# A nanobody against A-type ATP synthase subunit F

The target is subunit F of the A-type ATP synthase from Archaeoglobus fulgidus.

Target sequence: MKKLAVVGDPDFTIGFMLAGISDIYEVTSDEEIVKAVEDVLKRDDVGVVIIKQEYLKKLPPVLRREIDEKVEPTFVSVGGTGGVEEIREKIRKAIGVDLWK

Starting nanobody, numbered sequentially rather than by an antibody scheme: DVQLVESGGGLVQPGGSLRLSCAASGFTSSNVAMGWFRQAPGKEREFIGAIRWSTGKAYYAVSEKGRFTISRDNSKNTLYLQMNSLRPEDTAVYYCAAYEYRREDGYIGGFPYWGQGTLVTVSS

A model of the two together, with the target as the first chain:
Amino acid sequence: MKKLAVVGDPDFTIGFMLAGISDIYEVTSDEEIVKAVEDVLKRDDVGVVIIKQEYLKKLPPVLRREIDEKVEPTFVSVGGTGGVEEIREKIRKAIGVDLWK
Amino acid sequence: DVQLVESGGGLVQPGGSLRLSCAASGFTSSNVAMGWFRQAPGKEREFIGAIRWSTGKAYYAVSEKGRFTISRDNSKNTLYLQMNSLRPEDTAVYYCAAYEYRREDGYIGGFPYWGQGTLVTVSS
Repeated sequence: MKKLAVVGDPDFTIGFMLAGISDIYEVTSDEEIVKAVEDVLKRDDVGVVIIKQEYLKKLPPVLRREIDEKVEPTFVSVGGTGGVEEIREKIRKAIGVDLWK
Repeated sequence: DVQLVESGGGLVQPGGSLRLSCAASGFTSSNVAMGWFRQAPGKEREFIGAIRWSTGKAYYAVSEKGRFTISRDNSKNTLYLQMNSLRPEDTAVYYCAAYEYRREDGYIGGFPYWGQGTLVTVSS
């Protein structure tokens, strides 16, 4: 079974930690965001990446195209106004997984 | 072995206050996030908030802001949930949760742990 991973800042990631997500990329700068996306794309054990929507526009165009074209991992973006509960609902709708089961 | 034991639940009147405790043991480092969830009868589990153990900084679900406070006592390895202005809708089993992790650069990997839960009933 492929893993879920999260790319976000500490405020974004803490709920996912407690929900049991095994792979967290905690980032605080544009440079760290790019590195985290590059690192997760190199893995073959991640099926879904949850990422703050605002981070997508910080990625270089080549990298953005790569994540858009790949079937796996699938990137699921979450808007900046949503809390952990909104994220739970979006993930359930997108891939049928309930993070707090 | 990691263990989380909740206590402090019980029957309380609407408008009352209650403090829940979660005694933690068995962690090998301070790289821990701890927090609270609750599950009301017939409802899905709901995140309340969490604290990063190393800094003591708390994070809350938006809906619980203002009535609930998360804190810790580092010397007792105990997490608290202070609940004020309780309403019948707050009736639920409250669960302590933890995530013990390692950090390598920006990457974090770890394991979750759950307590057994403590029942809070808000009723006249």

Every structure and every effect on binding here is a computational prediction, not a measurement.

## CDR3 along target residues 17 to 26

The first mutant, I108R in CDR3, decreases predicted binding relative to the starting design, which stays as our template. The isoleucine lies against target M17, I24 and E26 while its main chain hydrogen-bonds to that of I24. With arginine, the nanobody cannot be placed reliably. A long, charged side chain probably suits this partly greasy patch poorly, even with a glutamate nearby.

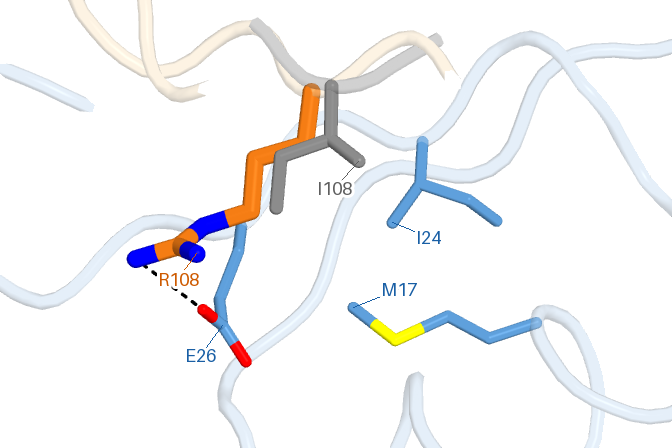
I108R, with the old side chain in gray, the new one in orange, and target M17, I24 and E26 in blue. Each close-up shows one of several predicted models, with close polar atoms joined by dashes; the discussion ignores those that don't recur across predictions.

Y99K+G109T, both in CDR3, gives a large loss of predicted affinity. Binder Y99 rests on target M17 and hydrogen-bonds to the backbone of I21, whereas binder G109 only grazes target S22. The mutant has no dependable pose. I suspect the lysine, which removes more contact, but this pair alone cannot tell us.

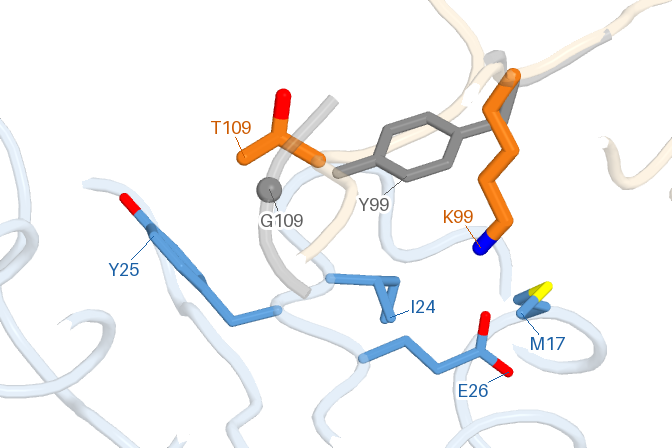
Y99K+G109T near target M17, I24, Y25 and E26, with the old binder superposed on the new pose.

G109T+P112N is predicted to be strongly affinity-enhancing and becomes the template. T109 only brushes target S22 and D23. N112 keeps the proline's contact with target G20 and adds a hydrogen bond to the L18 backbone, something proline has no donor for. Binder A97 and Y99 now reach target L18, and binder F37 trades target W100 for A19, though binder R52 loses contacts with target P10 and M17. Closer seating around L18 may explain the gain, but the credit belongs to the pair.

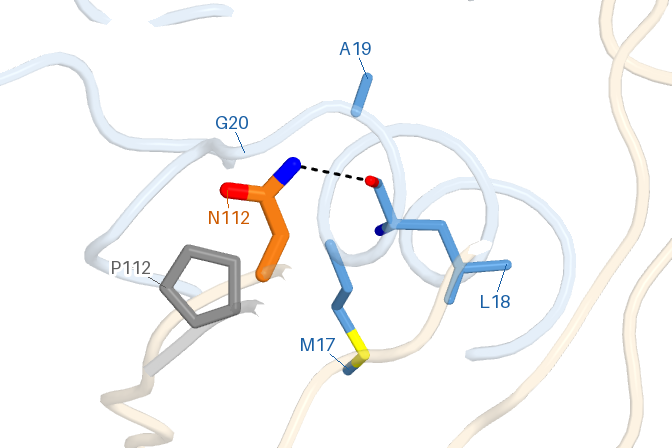
P112N beside target M17, L18, A19 and G20.

G35I+Y99F sharply decreases modelled binding. In CDR1, I35 presses against target L18, which the glycine hardly reached. F99 still meets target M17 but shifts from L18 to G20, and the tyrosine's hydrogen bonds to the target backbone, at I21 and S22 in this template, are gone. The missing hydroxyl could be responsible, as could crowding by the isoleucine.

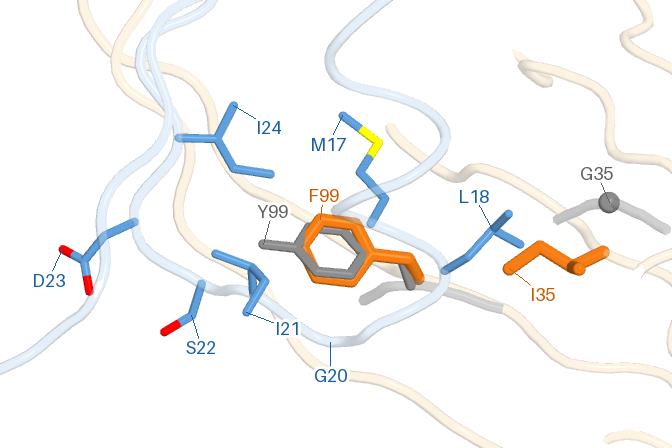
G35I+Y99F with the target stretch around M17, L18, I21 and S22.

R103Y leaves predicted affinity about level, so the template keeps its arginine. This CDR3 residue forms a salt bridge with target E26, while the tyrosine finds no lasting partner. The bridge seems dispensable, perhaps because binder R52 also pairs with that glutamate.

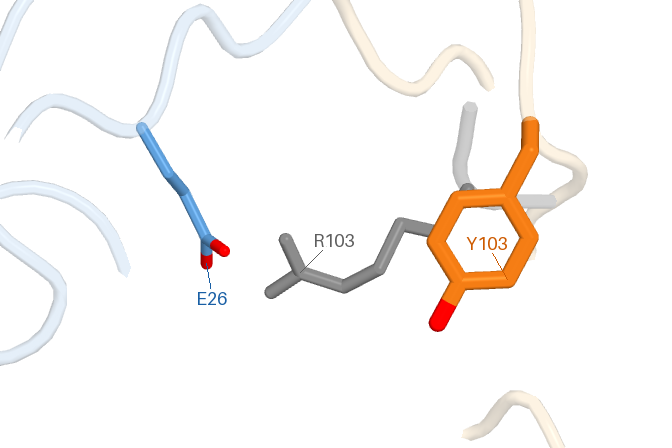
R103Y and target E26.

Y99K on its own comes out as strongly affinity-reducing in the prediction. The tyrosine covers target M17 and L18 and bonds to the I21 and S22 backbone; with lysine, no convincing complex emerges. A flexible, charged chain is presumably a poor replacement for a ring on these hydrophobic residues. It could well account for the earlier result with Y99K+G109T.

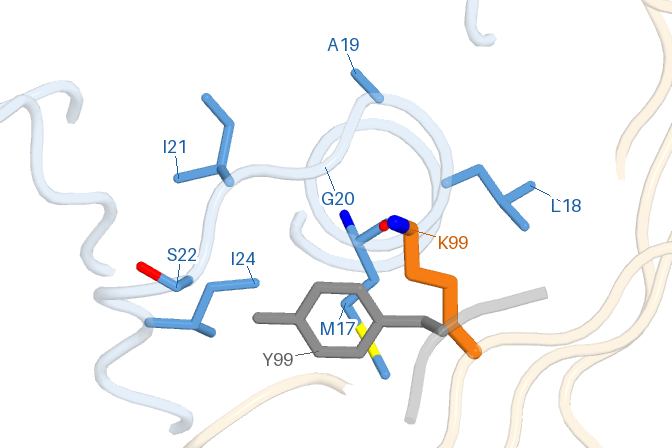
Y99K facing target M17 through S22 and I24.

K57R+Y99A brings a large decrease in computed binding. Position 57, in CDR2, makes no persistent target contact as either lysine or arginine. A99 still touches target M17 and L18, but a methyl group cannot supply the tyrosine's hydrogen bonds. That makes Y99A the likelier cause, though it is not tested alone.

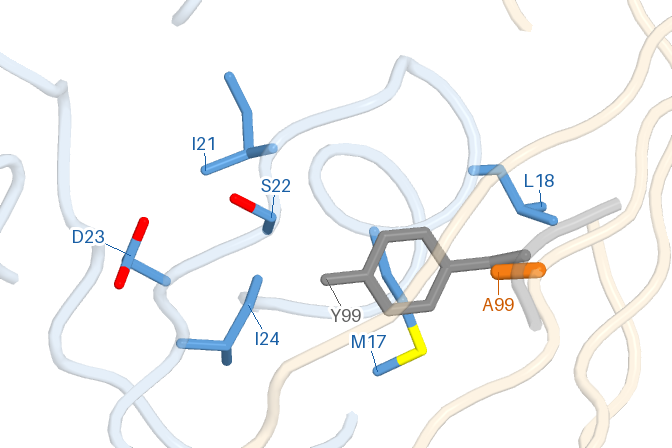
Y99A with target M17, L18 and I21 through I24.

## The CDR3 backbone pairing and its neighbours

Y107H yields a slight gain in predicted affinity and is carried forward. The tyrosine lies against target D23 and Y25 and hydrogen-bonds to D23 and R43. The smaller histidine ring keeps the D23 bond and the Y25 packing but gives up R43. Elsewhere, binder R52 regains target M17, and binder R45 recovers a backbone hydrogen bond to target R88. The local contacts do not explain the gain.

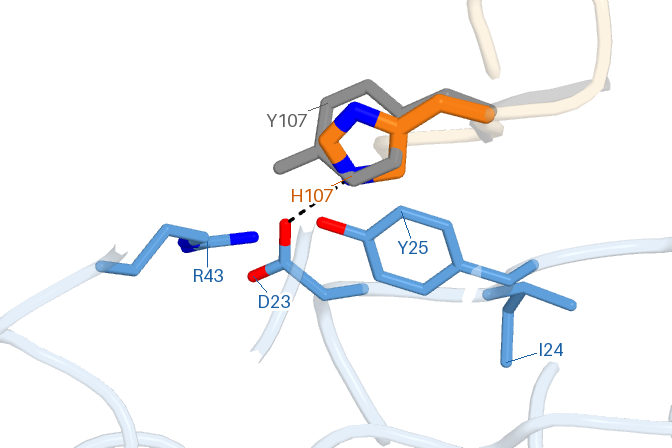
Y107H among target D23, I24, Y25 and R43.

G110Y is modelled as strongly affinity-reducing. The glycine makes a main-chain hydrogen bond with the backbone of target S22, and the mutant's placement becomes uncertain. Where two backbones approach so closely there may be no room for a ring, or the loop may need a conformation that glycine adopts most easily.

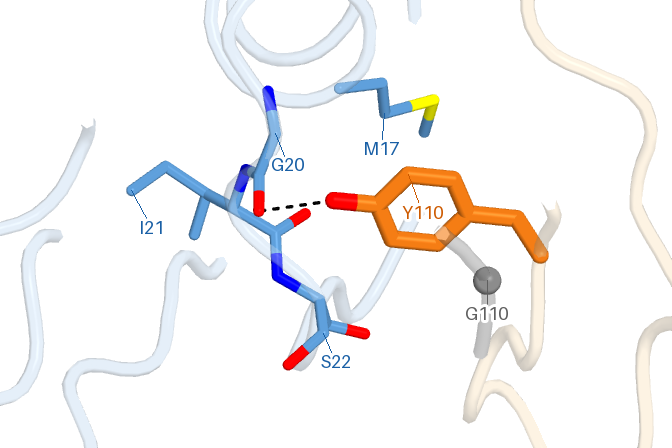
G110Y next to target M17, G20, I21 and S22.

With Y99K+N112D, predicted binding decreases steeply. Both original residues hydrogen-bond to the target backbone, Y99 at I21 and S22, and N112 at L18, and the mutant has no trustworthy pose. Aspartate lacks asparagine's amide donor, which could matter. However, Y99K is already very damaging alone, so we learn little about N112D.

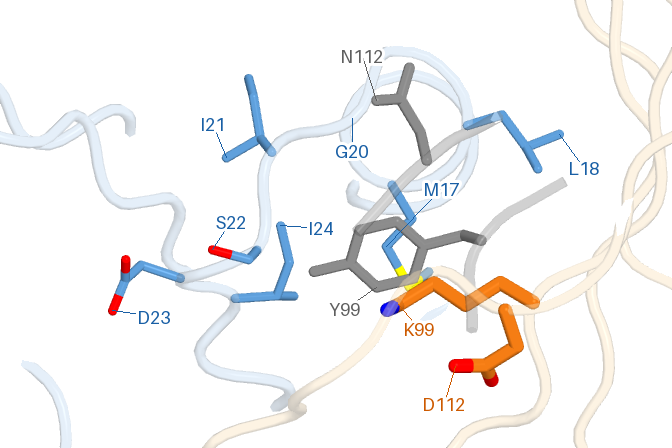
Y99K+N112D near target M17, L18, G20, I21 and S22.

## The target helix and the loop that follows it

Y59K+H107V shows a loss of predicted affinity. In CDR2, Y59 lies over P10, D11 and I14 of the target helix; lysine keeps the last two but forms no salt bridge with D11. V107 still contacts target Y25, but its side chain cannot hydrogen-bond to D23. Each substitution gives something up, and new contacts from binder E44 and R45 to the target's C-terminus apparently do not compensate.

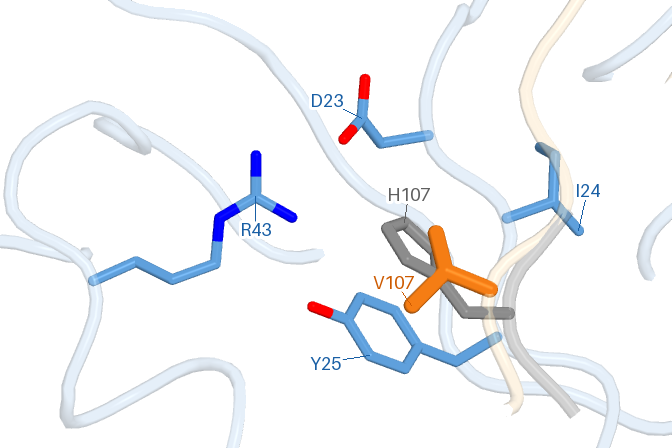
H107V with target D23, I24, Y25 and R43.

Y99M+N112L is computed to be strongly affinity-reducing. Both new side chains find surface to cover, M99 on target M17 and G20, and L112 on target L18 and G20. Yet the hydrogen bonds from both positions to the target backbone disappear. My reading is that the end of this helix presents polar main-chain groups that hydrophobic packing alone cannot satisfy.

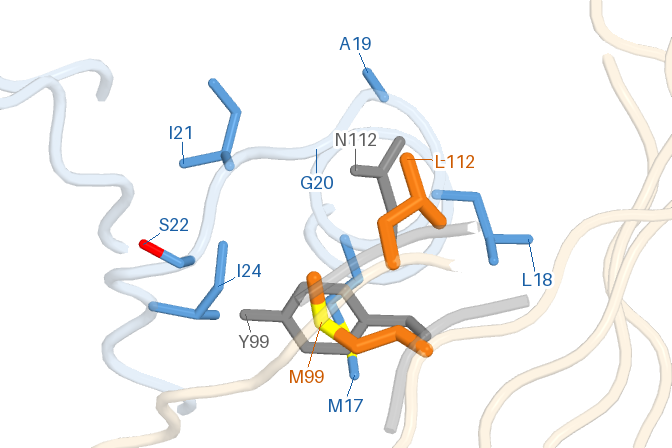
Y99M+N112L against target M17 through S22 and I24.

Y99N decreases predicted binding, though not drastically. Asparagine touches target M17 and hydrogen-bonds to its backbone, but loses the L18 packing and the bonds to I21 and S22. A short, neutral donor seems to do only part of the tyrosine's job, lacking its reach and its flat surface.

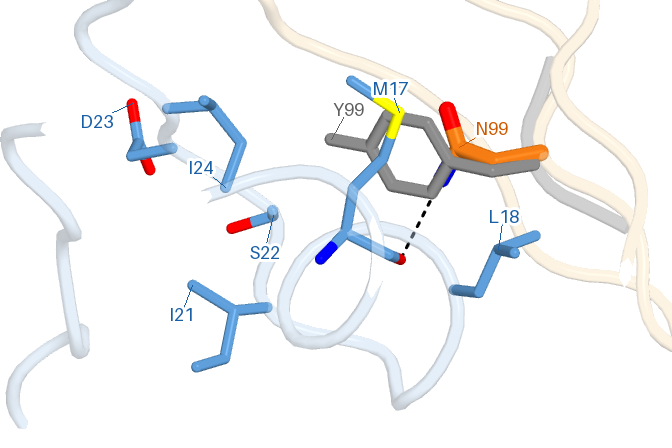
Y99N beside target M17, L18 and I21 through I24.

## Along the target strand

G106I+H107Y produces a slight gain in predicted affinity and becomes the template. I106 preserves the main-chain hydrogen bond with target E26 and adds packing against Y25 and V27 on the strand and E32, K35 and A36 on the adjacent helix. The restored Y107 bonds to target D23 and lies against D23 and Y25, and binder T109 now bonds to the target S22 backbone. Since this mutant differs from the earlier G109T+P112N template only by G106I, the isoleucine's added surface is the likely benefit.

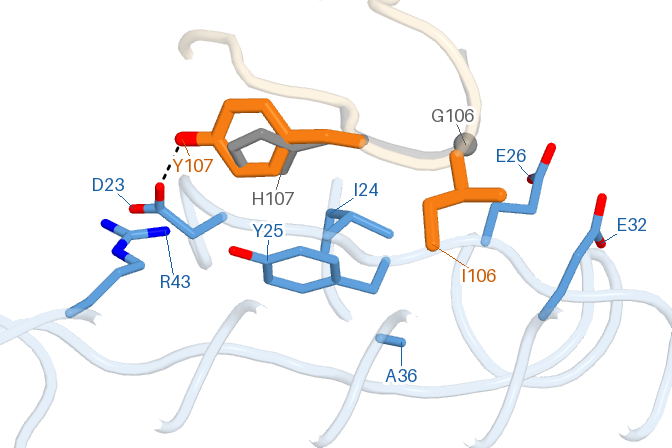
G106I+H107Y with target D23 through E26, E32, A36 and R43.

T109S is predicted to be strongly affinity-reducing. Threonine hydrogen-bonds to the backbone of target S22, and although serine retains a hydroxyl, the mutant cannot be positioned with confidence. The contacts do not explain so large an effect. Threonine's branched side chain may help shape the loop, but the starting design docks with glycine here, so that remains a guess.

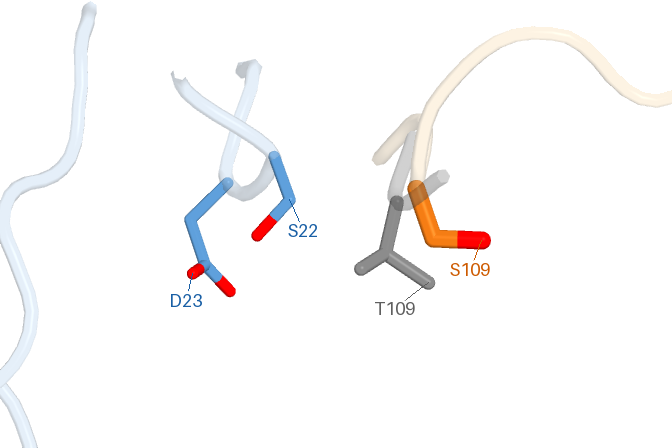
T109S beside target S22 and D23.

I106K+I108H greatly decreases modelled binding, and the template stands. K106 leaves the isoleucine's broad patch for a salt bridge with target D39. H108 keeps the main-chain bond to target I24 and the contact with E26, but no longer packs against M17 or I24. Binder R52 and Y99 also lose packing on the target helix. One new ion pair seems a poor exchange for so much nonpolar contact, though the two substitutions cannot be separated.

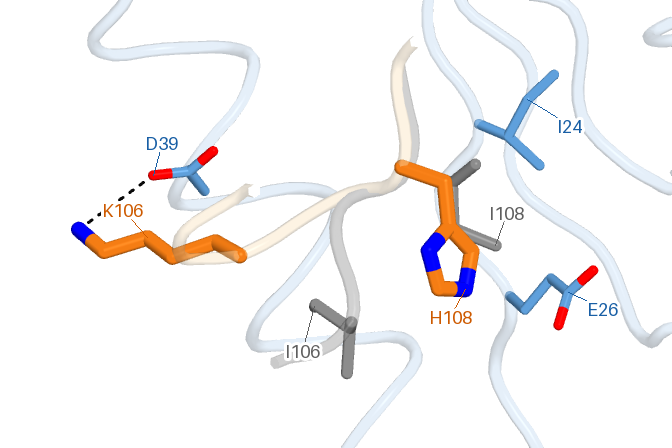
I106K+I108H near target I24, E26 and D39, with the old binder superposed on the new pose.

## The interface as a whole

The best design carries G106I+G109T+P112N, with position 107 back at its original tyrosine. It is predicted to bind far better than the starting nanobody, and its interface is modelled with confidence.

Final sequence: DVQLVESGGGLVQPGGSLRLSCAASGFTSSNVAMGWFRQAPGKEREFIGAIRWSTGKAYYAVSEKGRFTISRDNSKNTLYLQMNSLRPEDTAVYYCAAYEYRREDIYITGFNYWGQGTLVTVSS

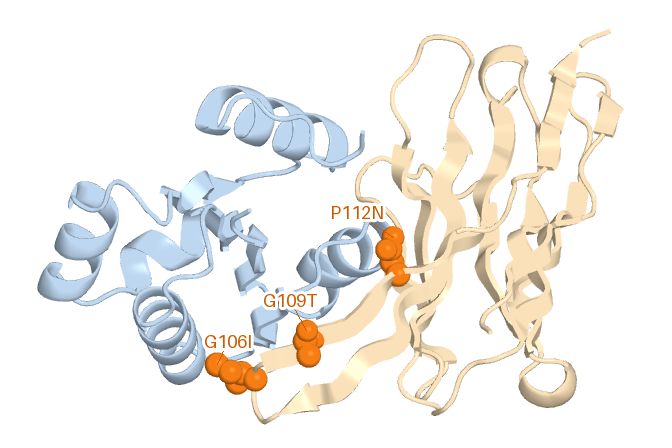
The whole final complex, with the target in pale blue, the binder in pale orange and the side chains that differ from the start as orange spheres.

The predictions favor a binder that covers the hydrophobic face of the target helix, at I14, M17 and L18, while hydrogen-bonding to the backbone just beyond it. Binder A33, F37, F47, A50, R52, Y59 and A97 cover that helix, and framework E44 pairs with target R88 and R92, although most of these positions are never varied. Binder position 99 does best as tyrosine, which combines a ring for packing with a hydroxyl at the end of a long reach. Asparagine at 112, a neutral donor, is favored together with threonine at 109.

Along the target strand and the preceding loop, the predictions favor keeping the main-chain bonds from binder 106, 108 and 110. The preferred side chains are isoleucine at 106 and 108, glycine at 110, and at 107 a ring that can bond to target D23, either tyrosine or histidine. Position 103 tolerates losing its salt bridge. They argue against replacing Y99, putting charged or polar residues in place of the two isoleucines, adding bulk at 110 or trimming T109 to serine, and against trading hydrogen bonds to the target backbone for hydrophobic contact alone.